Researcher: The target is a DsrE family protein from a Chloroflexota bacterium.

Target sequence: MHLVLCLLSGPRSEGAHTVKALATAALEGGHRVSVFLAGDGTGHGETLAPLRQAGARVVGCSADAAVRGWDRPGMPGRGSFVDLGEMAADADHLLVF

Starting minibinder: SNASYSSGNIPPSAEIIDFYKTIIKALEQLIAEAPSEEDREDYTEMKEYFEEDLAETEAEYAAEEAEEN

Structure prediction before any mutation:
């Protein structure tokens, strides 16, 4: 199974905690996980680094991060909504937070 | 290589059932720890969505096994 998690909510919401919980569970079950960070969700990059280390694909919208002043050199998983489109086309489930 | 892996060793419905049970278990923990009633309601609604899919898949899987016997 391939689970795609799109995180739109910022650091003050439960969205990142939800994404981490579901992604960790799915990865431990041997399923594929992709995480896309958009809008205010682009502020969570370092918080989700353990998911990348556990095998999840974690990609964030560079444009959304730049508009919010969060786009920094060396941020892992920089991308665009093209990457979300590719993830969604291959997803068995897509959840938005 | 001479290794032949058949997807028939693990039925597709068994993998799907495992996925749903995994997600439901994670949602139960999120419900127990929810910081607000709104978050709890959101998690419960998501859990119910996956519980419905699980129930359909389990029934389909059980019916297929009964026919094979």
């Amino acid at each position: 199974m391939h689970l795609v998690l799109c995180l739109l909510s910022g650091p003050r919401s439960e969205g990142a905690h939800t994404v981490k919980a579901l992604a960790t569970a799915a990865l431990e079950g041997g399923h594929r996980v992709s995480v896309f960070l958009a809008g205010d969700g682009t502020g969570h990059g370092e918080t989700l680094a353990p998911l990348r280390q556990a095998g999840a694909r974690v990609v964030g919208c560079s444009a959304d991060a730049a508009v919010r002043g969060w786009d920094r050199p060396g941020m892992p998983g920089r991308g665009s909504f093209v990457d979300l489109g590719e993830m969604a086309a291959d997803a068995d489930h897509l959840l938005v937070f | 290589s001479n290794a032949s892996y058949s997807s028939g060793n693990i039925p597709p419905s068994a993998e799907i059932i495992d996925f749903y049970k995994t997600i439901i278990k994670a949602l139960e923990q999120l419900i127990a720890e929810a910081p607000s009633e709104e978050d709890r309601e959101d998690y419960t609604e998501m859990k119910e969505y996956f519980e419905e899919d699980l129930a359909e898949t389990e029934a389909e899987y059980a019916a297929e096994e009964a026919e094979e016997n």

Modeller: All structures and binding effects here come from computation, not measurement.

Researcher: Does the binder substitution Y43R sacrifice binding strength?

Modeller: No, predicted strength improves. In the binder's second helix, Y43 contacts and hydrogen-bonds to target T18. Arginine instead forms a salt bridge with target E14, and binder E33 gains a hydrogen bond to target H17. A positive charge probably helps because E14 also lies near the binder's acidic D39. This becomes the reference, the design that further trials build on and are compared with.

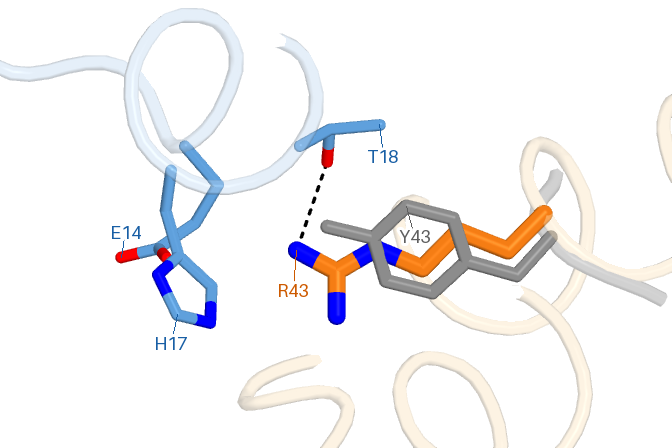
Y43R near target E14, H17 and T18, with the old side chain gray, the new one orange and target residues blue. Dashes in these pictures mark polar contacts in a single prediction; the text follows the consensus of the predictions, so the two can differ.

Researcher: What's the binding verdict on S6W+F50N?

Modeller: Unfavorable: far weaker predicted binding, with no reliable placement on the target. S6, on the binder's strand, only grazes target D92, H93 and L94, while F50, in the second helix, rests against target H93 and L95. Tryptophan may crowd the strand, and asparagine gives up a large hydrophobic surface. Either could be responsible.

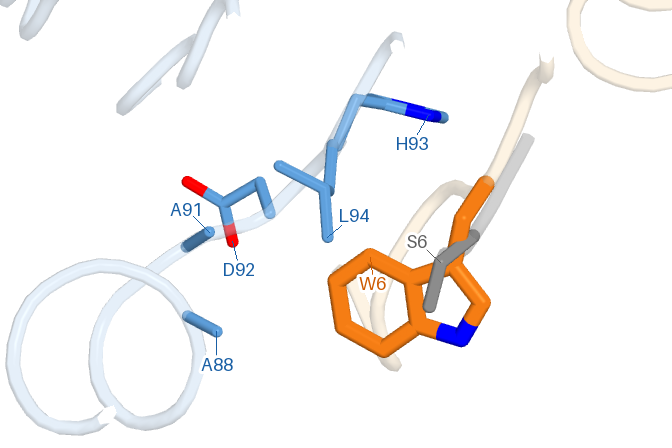
S6W overlaid on the reference pose, near target D92, H93 and L94.

Researcher: Does E38D weaken or strengthen the grip?

Modeller: Neither, the predicted grip is essentially unchanged. Neither acid makes a lasting target contact from this spot in the second helix. A backbone hydrogen bond appears between binder A3 and target V96, without evident benefit, and the reference stays.

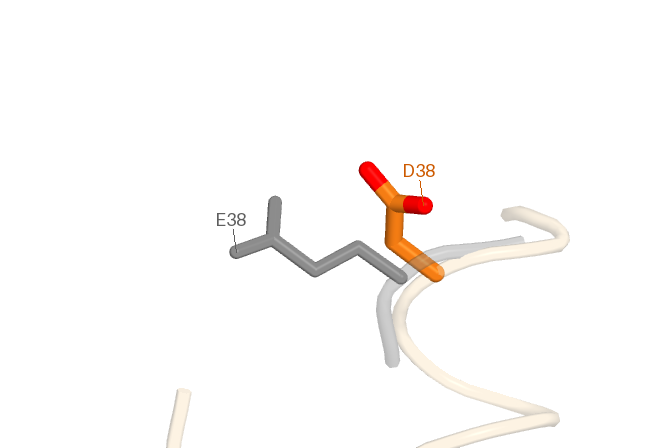
E38D, with no target residue close enough to be drawn.

Researcher: Does L30K+E33L+D53G cost binding strength?

Modeller: Yes, predicted strength falls sharply, and the binding arrangement becomes uncertain. L30, in the first helix, nestles against T18, A21 and L22 of a target helix, a largely nonpolar patch ill suited to lysine. E33L removes the group that hydrogen-bonds to target H17. D53 only brushes target H93, but glycine could loosen the second helix. These effects can't be separated here.

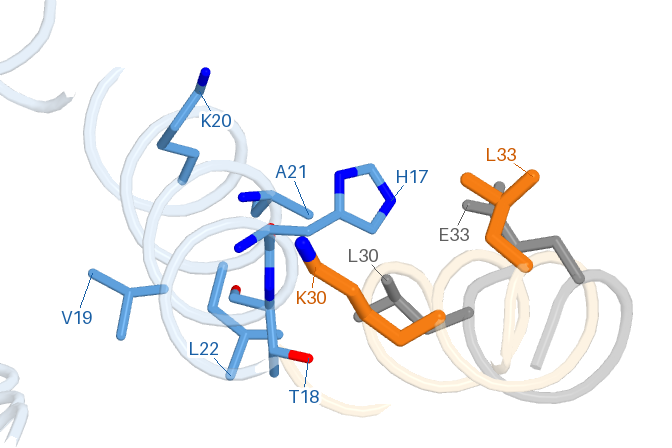
L30K+E33L overlaid on the reference pose, near target H17, T18, A21 and L22.

Researcher: What's the verdict on L30A alone?

Modeller: Unfavorable: much weaker predicted binding, with no dependable pose. Alanine suits a helix and adds no charge, so the likely problem is the lost hydrophobic bulk against target T18, A21 and L22. Changing this leucine is enough to undo the modelled interface.

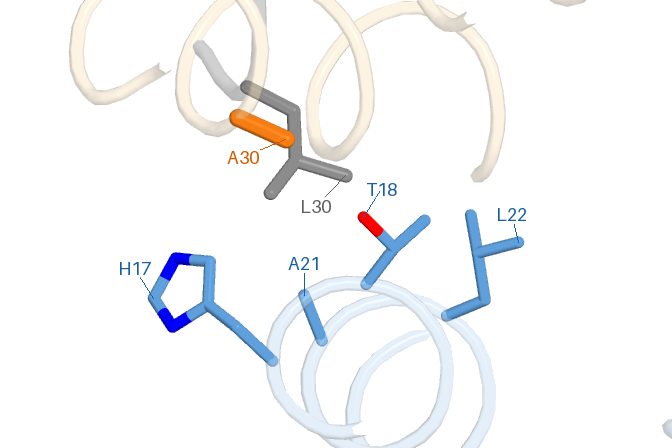
L30A beside target H17, T18, A21 and L22.

Researcher: Does S4R+D18N+A26Y loosen or tighten the grip?

Modeller: It loosens the predicted grip greatly, leaving no clear docking position. Strand residue S4 lies against target V96. In the first helix, D18 skims target G29 and H31, and binder A26 skims target A21, L22 and A25. Arginine near a nonpolar strand, or tyrosine in a small space, could be disruptive, but no substitution is isolated.

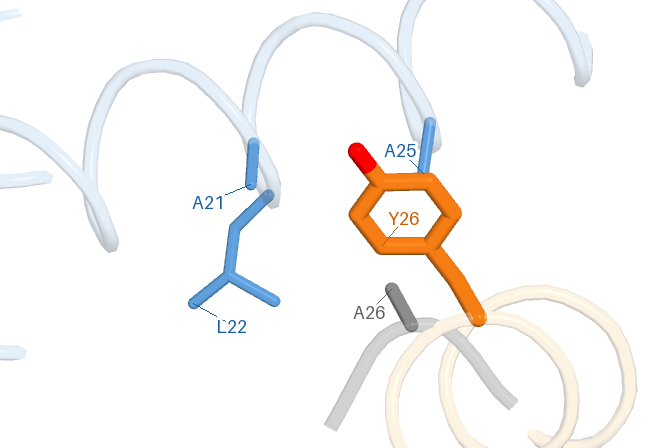
A26Y facing target A21, L22 and A25.

Researcher: Does S4F+I16A sacrifice strength?

Modeller: No, predicted strength improves greatly. Where serine met target V96, phenylalanine lies against target L95. Binder A3 gains contact and a backbone hydrogen bond with V96, and binder N2 reaches target F97, though binder Y5 leaves L95. In the first helix, A16 touches target M1 as isoleucine did. Better seating along the target's hydrophobic strand is a plausible cause, but the credit belongs to the pair. Both enter the reference.

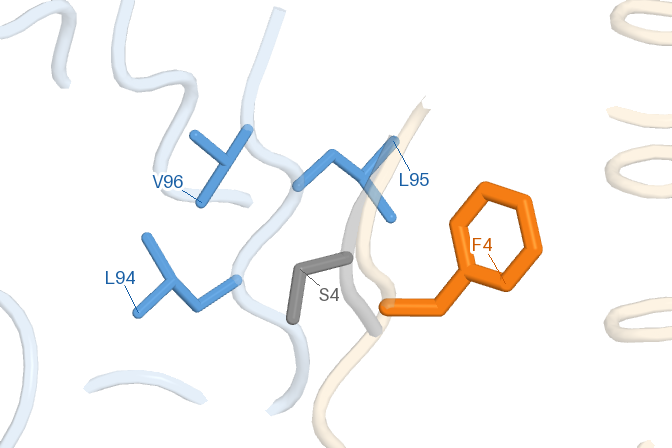
S4F alongside target L94, L95 and V96.

Researcher: What's the verdict on I10D+E15V?

Modeller: Unfavorable: weaker predicted binding. Loop residue I10 sits against target M1, D92 and H93, whereas aspartate holds no stable contact, perhaps repelled by D92. In the first helix, valine cannot keep E15's hydrogen bond to the M1 backbone. Binder F19 also loses H93. New hydrogen bonds from binder S7 and N9 to the backbone of target A91, and a contact between binder P11 and M1, don't compensate.

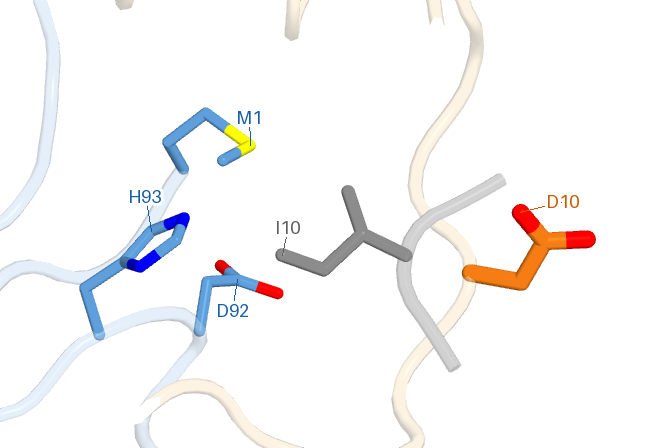
I10D near target M1, D92 and H93.

Researcher: Does A3I+S7K+D53L weaken or strengthen the grip?

Modeller: It strengthens the predicted grip. Just past the strand, K7 keeps serine's backbone hydrogen bond to target D92 and adds a salt bridge with it. I3 meets target V96 as alanine did, and L53, like the aspartate, hardly reaches target H93. Binder S6 gains a hydrogen bond to H93, while binder I10 and Y49 let go of it. The new charge pair is the likeliest contributor, though it isn't tested alone. All three join the reference.

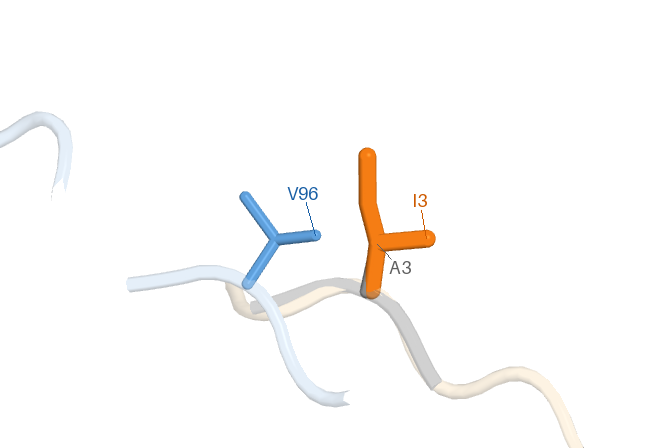
A3I next to target V96.

Researcher: Does A16E give up binding strength?

Modeller: Yes, predicted strength drops. Glutamate still touches target M1, but binder I10 no longer does. Isoleucine and alanine both let I10 reach M1, so a charged side chain may disturb this nonpolar cluster.

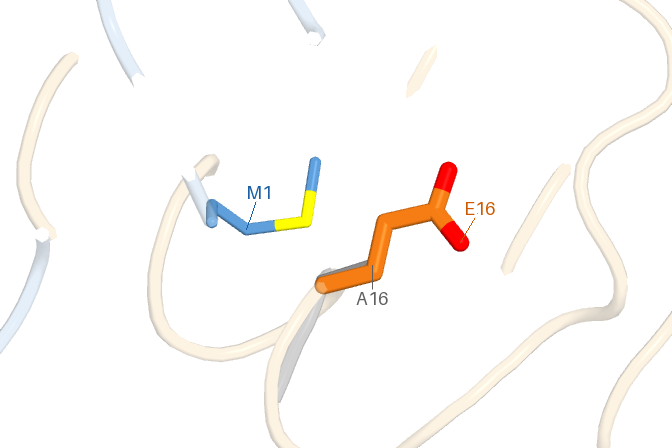
A16E beside target M1.

Researcher: What's the verdict on I3F+I10Q?

Modeller: Unfavorable: weaker predicted binding. F3 retains the contact and backbone hydrogen bond with target V96. Q10 stays against target D92 but loses M1, and binder K7 trades its D92 salt bridge for a hydrogen bond to the backbone of target A89. Although binder E15 gains contact with M1, the losses cluster in the loop, which makes the polar residue at 10 the stronger suspect.

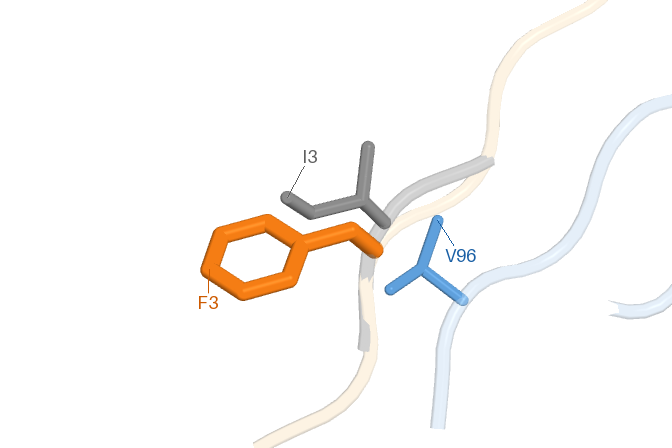
I3F next to target V96.

Researcher: Does F19S+E33Q loosen or tighten the grip?

Modeller: It loosens the predicted grip drastically, and no trustworthy complex emerges. From the first helix, F19 spans target M1, L3, H31 and H93, a space serine cannot fill. Glutamine could in principle keep E33's hydrogen bond to target H17, so I suspect mainly the missing ring.

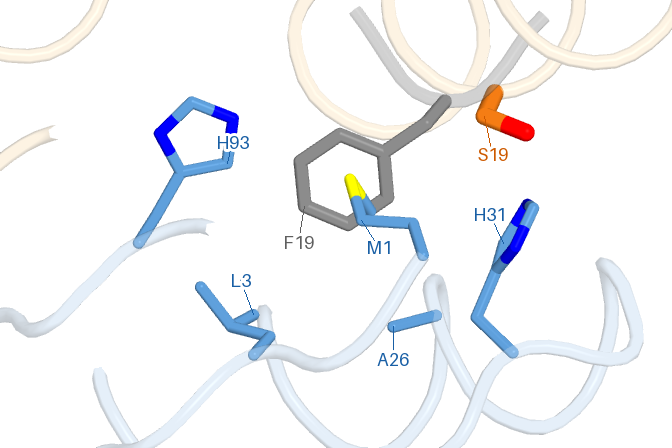
F19S among target M1, L3, H31 and H93.

Researcher: Does S6Y+F19Q sacrifice strength?

Modeller: Yes, predicted strength collapses, with no settled binding mode. Glutamine is longer than serine, but still a polar stand-in for F19's hydrophobic ring. Tyrosine replaces the small serine that hydrogen-bonds to target H93 and may not fit there. This echoes the earlier trials at 6 and 19, though neither position is changed alone.

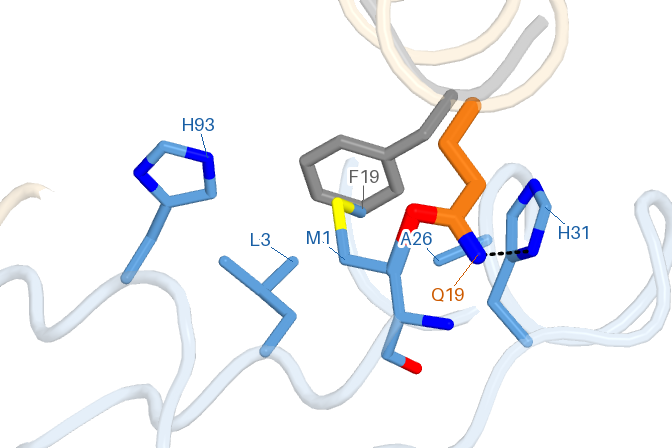
F19Q among target M1, L3, H31 and H93.

Researcher: What's the verdict on I23N+E33D+P35F?

Modeller: Unfavorable: far weaker predicted binding. The shorter D33 loses the hydrogen bond to target H17, and F35, in the loop between the helices, makes less contact with target E14 than proline did. N23, like isoleucine, only brushes target L3 and L22, but a polar group may unsettle the first helix's packing. Binder N2 loses target F97, and binder S6 and F50 lose H93. Despite some new contacts, this suggests a broad shift in fit.

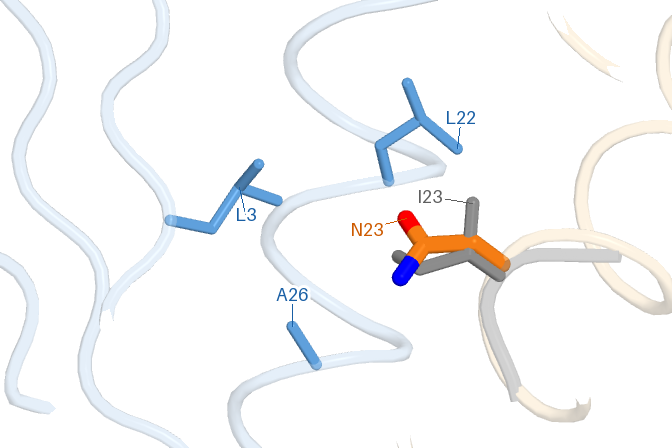
I23N near target L3, L22 and A26.

Researcher: Does A26M weaken or strengthen the grip?

Modeller: Neither, the predicted grip is about the same. Methionine settles against target A21, L22 and A25, which alanine only skimmed. Target L22 gains binder I23 but loses binder L30, so contact may simply be redistributed. There is room for a longer, flexible side chain here, but the reference keeps alanine.

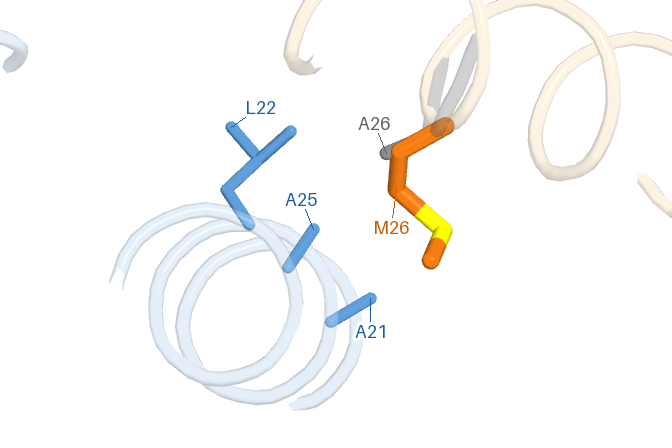
A26M facing target A21, L22 and A25.

Researcher: Does I3Y cost binding strength?

Modeller: No, predicted strength is preserved. Tyrosine keeps the same contact and backbone hydrogen bond with target V96, and the reference is unchanged. That an aromatic ring is tolerated here further implicates I10Q in the earlier I3F+I10Q trial.

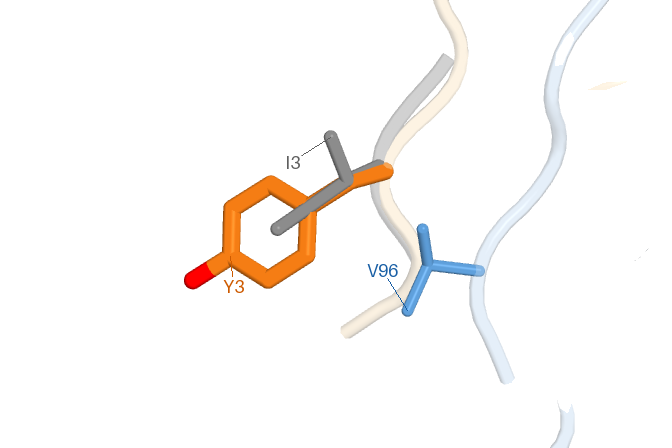
I3Y next to target V96.

Researcher: What's the verdict on F50I+L53N?

Modeller: Unfavorable: weaker predicted binding. Isoleucine loses phenylalanine's hold on target H93 and L95. N53 makes closer contact with H93 and binder M46 reaches L95, but binder N2 loses target F97, F19 loses H93, and S6 loses its hydrogen bond. Hydrophobicity alone seems insufficient at 50, where the ring's reach may matter, although L53N could contribute.

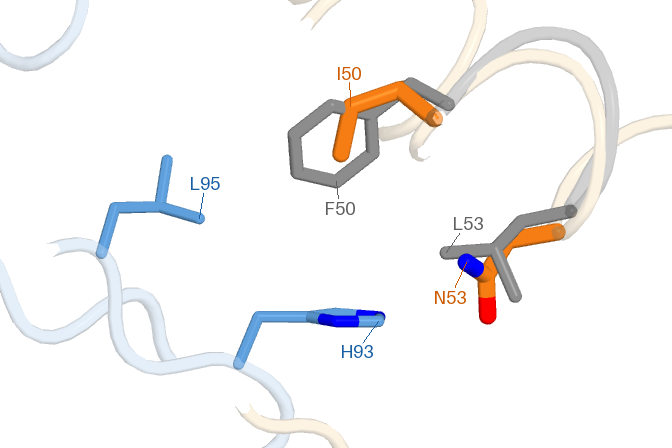
F50I+L53N near target H93 and L95.

Researcher: Does I3S+T22S loosen or tighten the grip?

Modeller: Neither, the predicted grip hardly moves. Even serine at 3 keeps the contact and backbone hydrogen bond with target V96, suggesting that this position works mainly through its backbone. In the first helix, S22 has less contact with target A25 than threonine had, while binder I23 gains target L22. Neither substitution is kept.

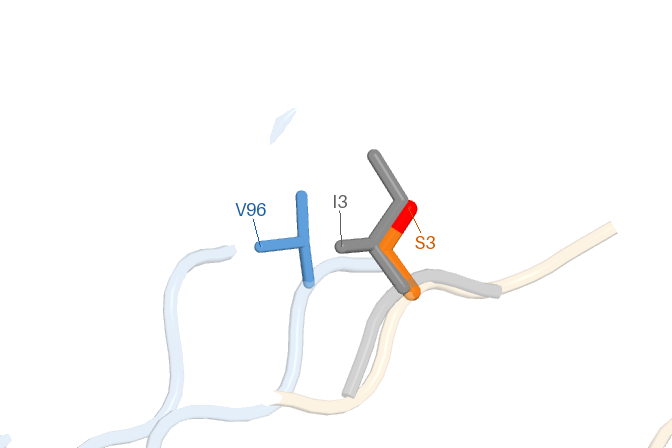
I3S next to target V96.

Researcher: Does D18E+L30F+F50N sacrifice strength?

Modeller: Yes, predicted strength falls steeply, and the binder finds no convincing position. Lengthening D18 may disturb its hydrogen bond to target H31, phenylalanine may be too bulky for L30's place against target T18, A21 and L22, and F50N again removes the ring from target H93 and L95. With all three changed, this doesn't show whether 30 could accept an aromatic residue.

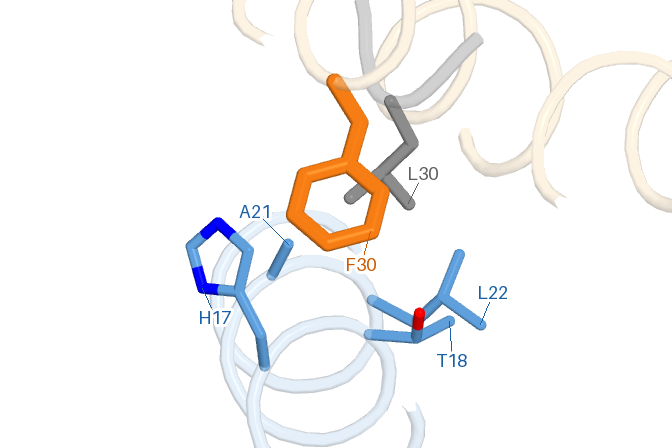
L30F beside target H17, T18, A21 and L22.

Researcher: Which design comes out best overall?

Modeller: The reference carrying A3I+S4F+S7K+I16A+Y43R+D53L. It has a confidently modelled interface and is predicted to bind far better than the start.

Final sequence: SNIFYSKGNIPPSAEAIDFYKTIIKALEQLIAEAPSEEDREDRTEMKEYFEELLAETEAEYAAEEAEEN

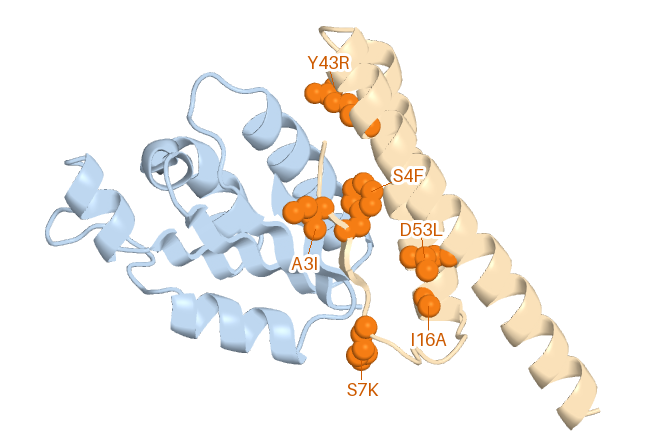
The whole final complex, with the target pale blue, the binder pale orange and side chains that differ from the start as orange spheres.

Researcher: What does this target want from a binder?

Modeller: The predictions favor a binder strand paired with the target's strand, through backbone hydrogen bonds from I3 to V96, Y5 to L94 and K7 to D92. Position 3 accepts small or large side chains, while the favored design has phenylalanine at 4 against target L95 and a small serine at 6 bonding to target H93.

They also favor hydrophobic anchors: leucine at 30 against target T18, A21 and L22, phenylalanine at 19 among target M1, L3, H31 and H93, phenylalanine at 50 over target H93 and L95, and nonpolar residues at 10 and 16 around target M1. Positive charges at 43 and 7 complement target E14 and D92, and glutamate at 33 reaches target H17.

The predictions argue against shrinking L30 or putting glutamate at 16, each tested alone. From combined substitutions, and so less certainly, they also argue against polar residues at 10, 19 or 50, large rings at 6, and a shorter acid at 33. The changes tried on their own at 3, 26 and 38 bring no predicted gain.